Mutations at an antibody interface with a Pseudarthrobacter antitoxin

The target was a type II toxin-antitoxin system prevent-host-death family antitoxin from an unclassified Pseudarthrobacter.

Target sequence: MAAFELIMTITAENKAAMDHQIAEAERIAIARAVVDGTKGIMVTRHKPNLCTVVLSDEVPYGLTRERLLM

Starting antibody Fv, with the heavy and light chains each numbered sequentially: VH: QVQLVQSGAEVKKPGASVKVSCKASGYSITDSIINWVRQAPGQGLEWMGWINAKYGNTNYAQKVQGRVTMTADTSTSTAYMDLRSLRSDDTAVYYCARLSRTRVGGSYEPATVWGQGTTVTVSS VL: DIVMTQTPLSLSVTPGQPASISCKSSQSIPQIGGILPLYWYLQKPGQPPQLLIYELSNRASGVPDRFSGSGSGTDFTLKISRVEAEDVGIYYCMQIYGYKLTFGQGTKVEIK

Modelled complex:
């Protein structure tokens, strides 16, 4: 059973570009989350230039959680 | 079968508070987001906010931010909306509602349910 | 803050004739995969609202096929191909943006 839905994978060259793209990805993710109604948004920073944005059962609906992976 | 049943009508004076209850039957309230929507006499629908009953997080409309508290008691499957510092323009019918999809038997379906409404009258 | 503007605010229709209600949002509503969180409700006199259309164009269970929803961008329309006496009431569009819900002002539909 899918516990998450990938919304976007972001590759960016600098912090400003990454932050901008994450903000846009979150807006899109919220649009999907409100239709689903059961998942929150997880933003995972895998590397300085790589991030994913997903809908996840691990995050309460209505919230965005961010985590840093090395 | 699936119902949201609200508490009875209230008459309040300006400055008082009101707490409206919304009991879910036929399903567990933890399975949904409960919205609160009000309707002043002769006016349209106005969204007040929602509560995620499972986790307790909320989202409130700007107009009532600071005056409203939404809670849920999962053991009784009941949501509550507490509106404080009442004014005459808070006179309305208050509805609780499940407005989003829900999972039924492994598939998502629109399963909207509205409470019957609670009339709150604020007058001197 | 999103504002949803309905036109007309009141509509008087001869039974059997079509009706059309417009709903305009102040900003484009984000969507993924063609799914748009736009909804239409009917509130009959003395009753709570009931869902007619969900996610732009899908009819809720039990809703006759004379009701249809459409639109894109900021402009959305509910059409009733043949108005019947049971269709009397106030119609609301509603959208979800940033976890907040916004209703239009309502369109009262009457039989003349």
């Amino acid at each position: 059973m899918a516990a998450f839905e990938l919304i976007m994978t972001i590759t960016a060259e600098n912090k400003a570009a990454m932050d901008h793209q994450i903000a846009e990805a979150e807006r899109i993710a919220i649009a999907r989350a409100v239709v689903d109604g059961t998942k929150g948004i997880m933003v995972t920073r895998h590397k300085p230039n790589l991030c994913t944005v997903v809908l996840s059962d691990e995050v309460p609906y209505g919230l965005t959680r961010e985590r840093l992976l090395m | 079968q699936v119902q949201l049943v609200q508490s009875g009508a209230e008459v309040k004076k300006p400055g008082a508070s009101v707490k409206v209850s919304c009991k879910a039957s036929g399903y567990s309230i933890t399975d949904s987001i409960i919205n609160w929507v009000r309707q002043a006499p002769g006016q349209g629908l106005e969204w007040m906010g929602w509560i995620n009953a499972k986790y307790g997080n909320t989202n409130y409309a700007q107009k009532v931010q600071g005056r409203v508290t939404m809670t849920a008691d999962t053991s009784t499957s009941t949501a509550y909306m507490d509106l404080r510092s009442l004014r005459s323009d808070d006179t309305a019918v208050y509805y609780c509602a499940r407005l989003s999809r829900t999972r039924v038997g492994g598939s998502y379906e629109p399963a909207t349910v509205w409470g019957q409404g609670t009339t709150v009258t604020v007058s001197s | 803050d999103i504002v949803m503007t309905q036109t007309p605010l009141s509509l008087s229709v001869t039974p059997g004739q079509p009706a059309s209600i417009s709903c305009k949002s102040s900003q484009s509503i984000p969507q993924i995969g063609g799914i748009l969180p736009l909804y239409w409700y009917l509130q009959k006199p003395g009753q709570p609202p009931q869902l007619l259309i969900y996610e732009l164009s899908n009819r809720a269970s039990g809703v006759p096929d004379r009701f249809s929803g459409s639109g894109s961008g900021t402009d959305f329309t509910l059409k009733i191909s043949r108005v019947e006496a049971e269709d009397v009431g106030i119609y609301y569009c509603m959208q979800i943006y940033g976890y907040k819900l916004t209703f239009g002002q309502g369109t009262k539909v009457e039989i003349k």

All structures and outcomes here were computed predictions of the interface, and none was measured in a laboratory.

Trial 1. Heavy Y55Q + light I96V was a predicted loss against the starting design, the first incumbent. Heavy Gln55 still lay against target Pro60, and the smaller light Val96 still met target Val34. However, the antibody shifted, breaking the hydrogen bond from heavy Asn52 to the backbone of target Tyr61 and separating light Pro37 from target Val34. The cost probably arose at these neighbouring contacts.

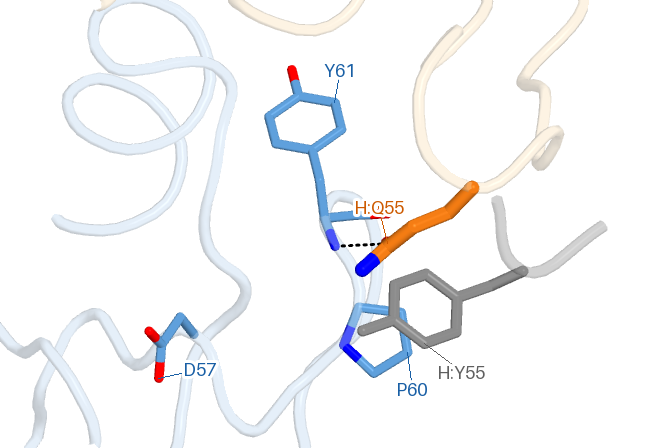
Heavy Y55Q beside target Asp57, Pro60 and Tyr61, with the old side chain gray, the new one orange and target residues blue. Only one of the repeated predictions is pictured each time, with dashes for its possible hydrogen bonds; only those that persist from model to model count as bonds in the text.

Trial 2. Heavy Y55S + light L36M was expected to hurt badly. Serine removed the ring that had rested on target Pro60, while light Leu36 had made no consistent target contact. The variant could not be placed reliably. Serine may have been too short to cover the proline, though a contribution from the methionine could not be excluded.

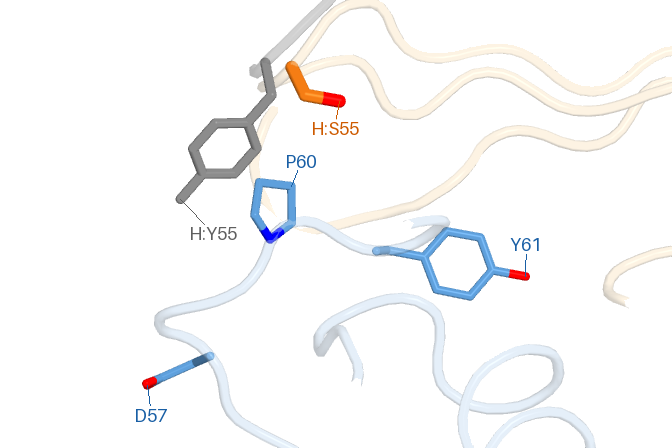
Heavy Y55S with target Asp57, Pro60 and Tyr61.

Trial 3. Heavy Y55E + heavy A111D gave a predicted loss. Heavy Glu55 kept the contact with target Pro60, and heavy position 111 stayed out of steady contact. In a shifted pose, heavy Arg101 formed salt bridges with target Glu5 and Asp36 but approached the like-charged target Arg32. Heavy Asn52 and Asn57 lost their hydrogen bonds to the target Tyr61 backbone, and heavy Trp50 left target Gly62. The new charge pairs apparently did not compensate.

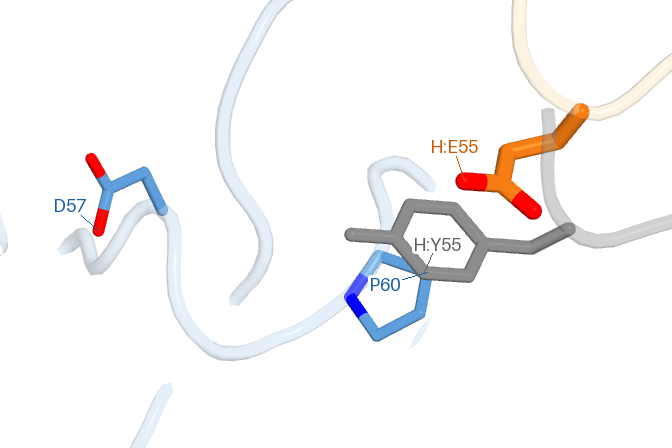
Heavy Y55E near target Asp57 and Pro60.

Trial 4. Heavy N57I + light I96Y produced a large predicted loss. Heavy Asn57 had hydrogen-bonded to the target Tyr61 backbone and touched target Leu63, and an isoleucine side chain cannot make that bond. Tyrosine also added bulk where light Ile96 had met target Val34. Either change could explain why no dependable pose emerged.

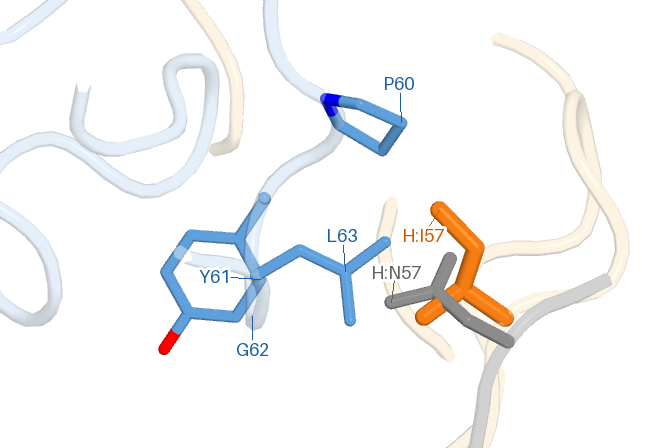
Heavy N57I overlaid on the incumbent's pose, with target Pro60, Tyr61, Gly62 and Leu63.

Trial 5. Heavy Y55D + heavy Y108L was expected to hurt substantially. A short, charged aspartate replaced the ring against target Pro60, and leucine replaced a tyrosine that had only grazed target Asp36. The resulting placement was uncertain. As with serine, insufficient reach at heavy position 55 was a plausible cause, but it was not tested alone.

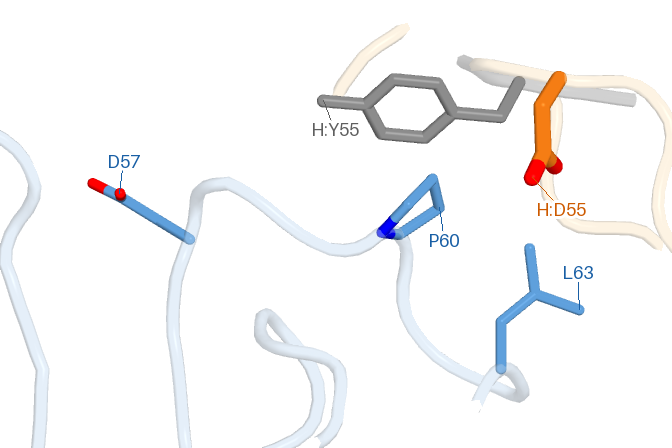
Heavy Y55D with target Asp57, Pro60 and Leu63.

Trial 6. With heavy N57V + light I96L, the predicted loss was large. Valine removed the amide that had bonded to the target Tyr61 backbone, leucine changed the branching next to target Val34, and the complex had no trustworthy arrangement. The amide seemed useful in the starting pose, but both trials that replaced it also altered light Ile96.

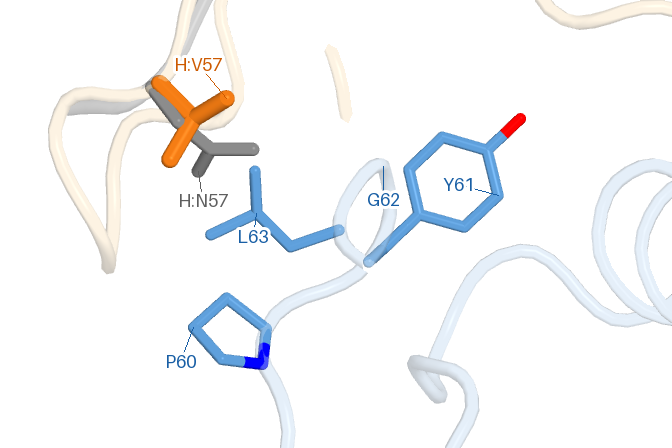
Heavy N57V overlaid on the incumbent's pose, beside target Pro60, Tyr61, Gly62 and Leu63.

Trial 7. Heavy T102K + light I35S was a predicted gain, and both mutations entered the incumbent. Light Ile35 had leaned on target Val35, which the small serine only brushed, while light Pro30 gained contacts with target Arg27 and Ala31. Less bulk may have let this light-chain loop settle against the target helix. Heavy position 102 had no steady contact before or after, so any contribution from the lysine remained unexplained.

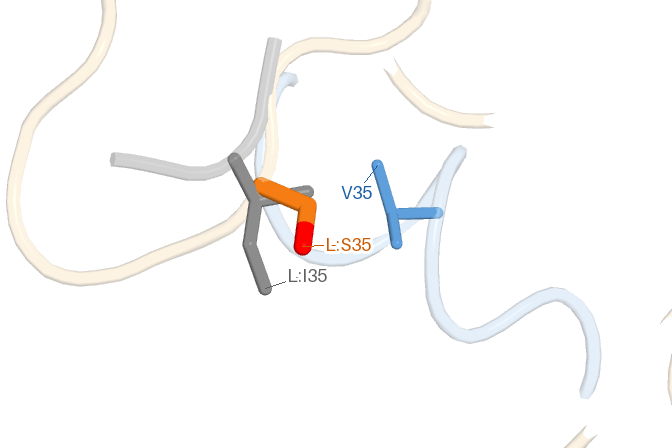
Light I35S next to target Val35.

Trial 8. Heavy I33L + light L36I was expected to hurt relative to the new incumbent. Heavy Leu33 sat against target Tyr61 as isoleucine had, and light position 36 remained at the fringe of target Val35. Both swaps kept size and hydrophobicity while moving a branch point. The contacts did not explain the result.

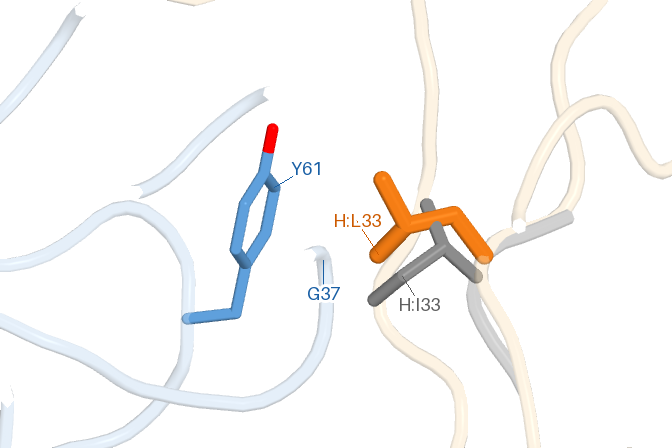
Heavy I33L with target Gly37 and Tyr61.

Trial 9. Heavy I33L + light Y39I came out as a predicted loss. Heavy Leu33 again preserved the target Tyr61 contact, but light Ile39 gave up the tyrosine's faint touch on target Val34. Light Pro30, Ile32 and Glu55 also parted from target Arg27, Ile28 and Val35, respectively. Those losses had not accompanied heavy I33L in trial 8, suggesting that light Tyr39 helped support the loops facing the helix.

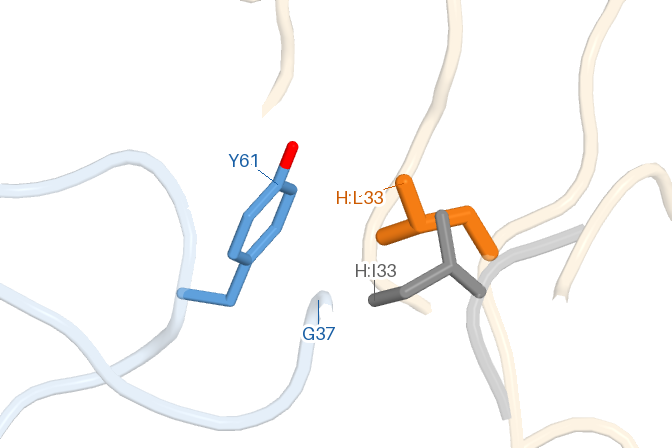
Heavy I33L beside target Gly37 and Tyr61.

Trial 10. Heavy R101N + light Y99N brought a large predicted loss. Light Tyr99 had spanned target Ile30 and Val34 on the helix and Tyr61 and Gly62 on a loop, a surface asparagine was probably too small to cover. Replacing heavy Arg101 removed a positive charge near target Arg32, but also a residue that had hydrogen-bonded to the target Val35 backbone. The new contacts could not be assigned with confidence.

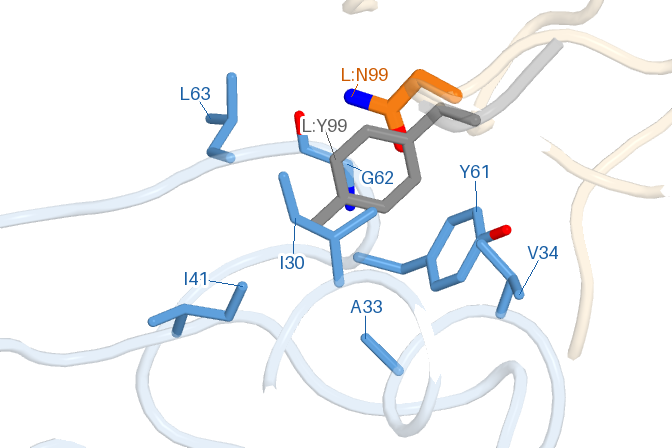
Light Y99N overlaid on the incumbent's pose, among target residues including Ile30, Val34, Tyr61 and Gly62.

Trial 11. Heavy N52D + light Y99H was expected to hurt severely. Aspartate lacks the hydrogen-bond donor that heavy Asn52 may have used on the target Tyr61 backbone. Histidine kept a ring at light position 99, but a smaller and more polar one, perhaps ill suited to target Ile30 and Val34. No reliable pose was available to separate these explanations.

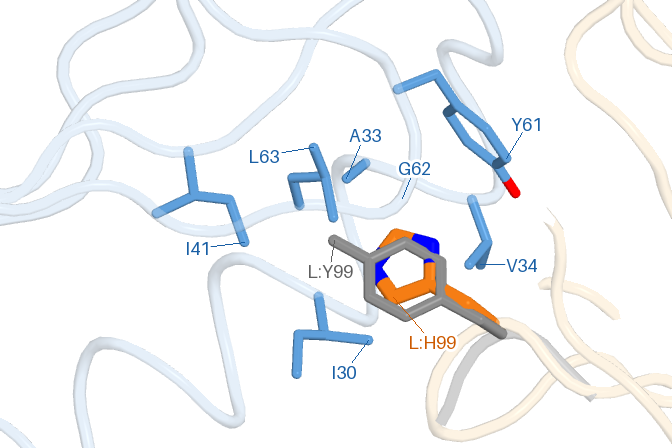
Light Y99H overlaid on the incumbent's pose, near target Ile30, Val34, Tyr61 and Gly62.

Trial 12. Heavy I33L + light S35H led to a large predicted loss. The pose moved, with light His35 contacting and hydrogen-bonding to target Arg32, and heavy Leu33 reaching target Val34 and Gly37 as well as Tyr61. Heavy Asn52 switched its bond from the backbone of target Tyr61 to that of Gly37, heavy Tyr55 met target Tyr61, and heavy Arg101 paired with target Glu5. Meanwhile, heavy Asn57 lost its backbone bond and heavy Trp50 left target Gly62. These exchanges did not readily account for so large a loss.

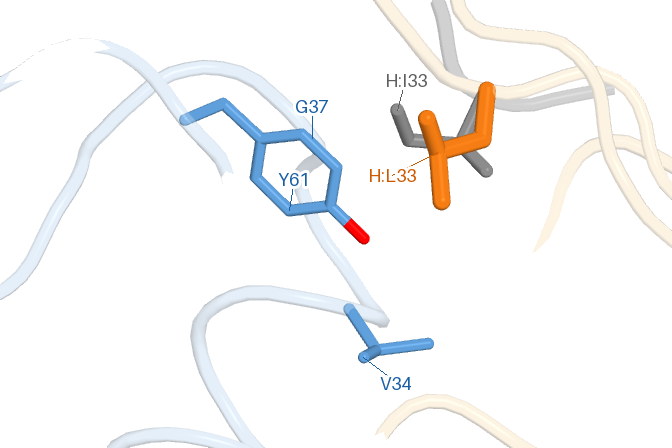
Heavy I33L with target Val34, Gly37 and Tyr61, the incumbent superimposed on the variant's pose.

Trial 13. For light P30Y + light Y99M, the outcome was a large predicted loss. Tyrosine replaced the compact, rigid light Pro30 against target Arg27 and Ala31, while flexible methionine replaced the flat ring between the target's helix and loop. The antibody's position became uncertain. Hydrophobicity alone may not have sufficed at light position 99, although the proline mutation could also have been responsible.

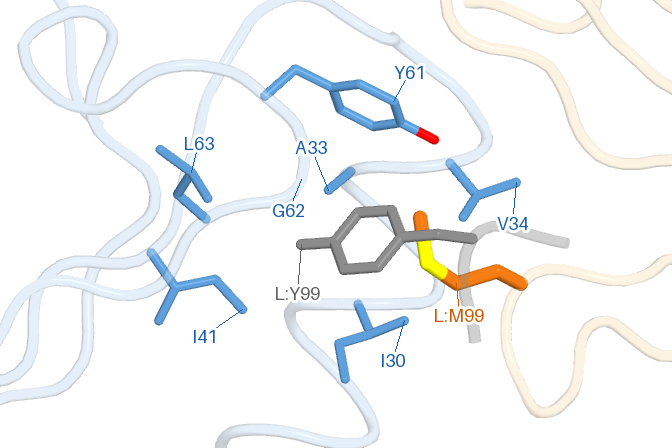
Light Y99M among target residues including Ile30, Val34, Tyr61 and Gly62.

Trial 14. Heavy I33N + heavy Y55E was expected to help, and the pair was carried forward. Where heavy Ile33 had simply rested on target Tyr61, asparagine kept that contact and hydrogen-bonded to both Tyr61 and the target Val34 backbone. Heavy Glu55 lay along target Pro60 and Tyr61. As the pose shifted, heavy Asn52 traded its bond to the target Tyr61 backbone for one to the Gly37 backbone and settled against Tyr61, and heavy Ser100 bonded backbone to backbone with target Val35. Heavy Trp50 and Asn57 lost touch with target Gly62 and Leu63, respectively. Heavy Y55E had been part of a loss in trial 3, making the asparagine the likelier contributor, though neither mutation was isolated.

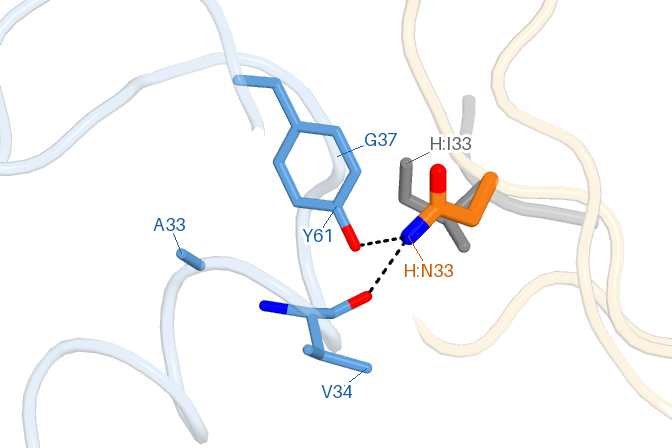
Heavy I33N with target Ala33, Val34, Gly37 and Tyr61, the earlier antibody superimposed on the variant's pose.

Trial 15. Heavy S32N + light Q31E left the prediction essentially unchanged, so the incumbent stayed. Heavy Ser32 had skimmed target Asp36 and Gly37, whereas asparagine hydrogen-bonded to the target Asp36 backbone. The bond between heavy Ser100 and target Val35 disappeared, possibly cancelling the benefit. Light position 31 made no lasting contact in either form.

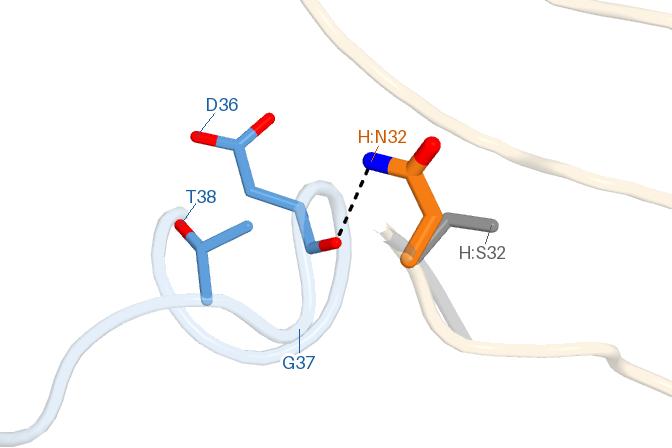
Heavy S32N beside target Asp36, Gly37 and Thr38.

Trial 16. Light Y97T + light L101I was predicted to be about neutral and was not kept. Threonine dropped the contact between light Tyr97 and target Arg27, while light Ile101, like the leucine before it, only just reached target Val34. The tyrosine's contact therefore appeared dispensable.

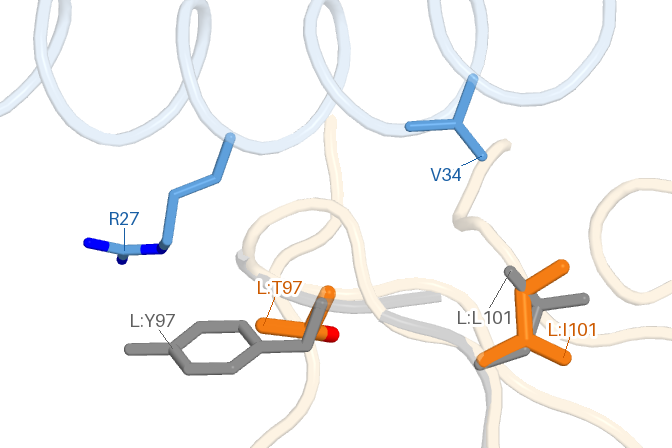
Light L101I and light Y97T with target Arg27 and Val34.

Trial 17. Heavy D31E + light L101R resulted in a predicted loss. Heavy position 31 stayed in marginal contact with target Asp36 and Thr38, while light Arg101 brought a charge to the edge of the hydrophobic target Val34 and Val35. The backbone of light Ser28 gained a bond to target Arg27, but heavy Ser100 and Arg101 lost their backbone bonds to target Val35 and Asp36, and heavy Tyr108 left target Glu5. Loosening of this heavy-chain loop was a plausible cause.

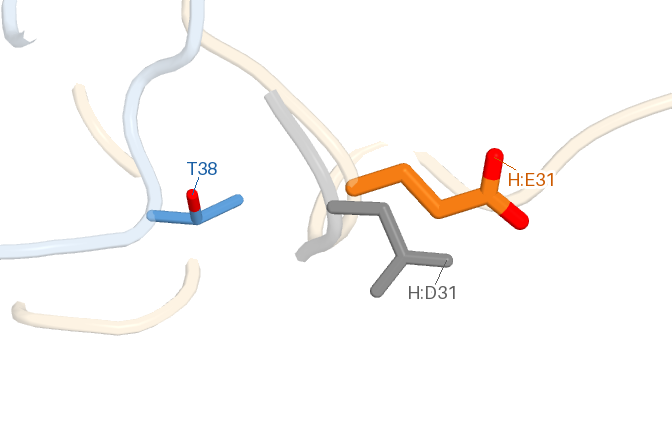
Heavy D31E near target Thr38.

The best design overall was the incumbent from trial 14, which carried heavy I33N + heavy Y55E + heavy T102K + light I35S. It was a large predicted gain over the start, and its interface was modelled with confidence.

Final sequence: VH: QVQLVQSGAEVKKPGASVKVSCKASGYSITDSNINWVRQAPGQGLEWMGWINAKEGNTNYAQKVQGRVTMTADTSTSTAYMDLRSLRSDDTAVYYCARLSRKRVGGSYEPATVWGQGTTVTVSS VL: DIVMTQTPLSLSVTPGQPASISCKSSQSIPQIGGSLPLYWYLQKPGQPPQLLIYELSNRASGVPDRFSGSGSGTDFTLKISRVEAEDVGIYYCMQIYGYKLTFGQGTKVEIK

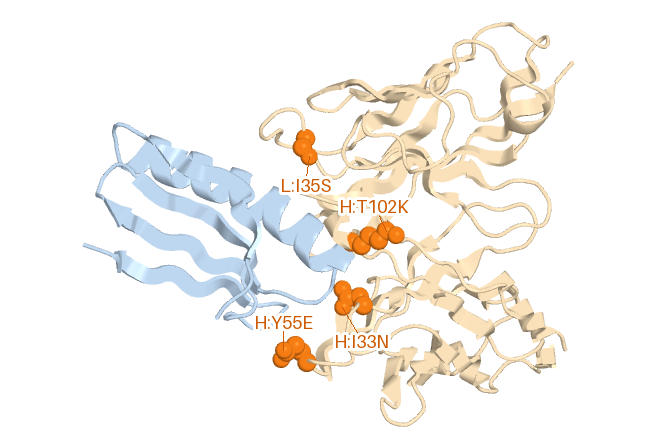
The final complex, with the target pale blue, the antibody pale orange and side chains that differ from the start as orange spheres.

The predictions favored a binder that gripped both the target helix around Val34 and the target loop around Tyr61. Light Tyr99 bridged the two with a broad aromatic ring, and heavy Trp50 also lay against target Tyr61. Small amides suited heavy positions 33 and 52, where they could touch that tyrosine while bonding to nearby target backbone. At heavy position 55, the longer side chains maintained contact with target Pro60.

Along the helix, the favored design used the nonpolar light Pro30, Ile32, Pro37 and Ile96, with a small serine at light position 35. Polar contacts held the helix's end: heavy Ser100 bonded to the target Val35 backbone, heavy Arg101 formed salt bridges with target Asp36 and nearby Glu5, and light Glu55 paired with target Arg32.

The predictions disfavored variants that replaced light Tyr99 or Ile96, shortened heavy position 55 to serine or aspartate, put leucine at heavy position 33, or made heavy position 57 hydrophobic. Because mutations always came in pairs, these were recurring patterns rather than isolated effects. Added hydrogen bonds or salt bridges did not by themselves ensure a predicted gain when existing contacts were lost in exchange.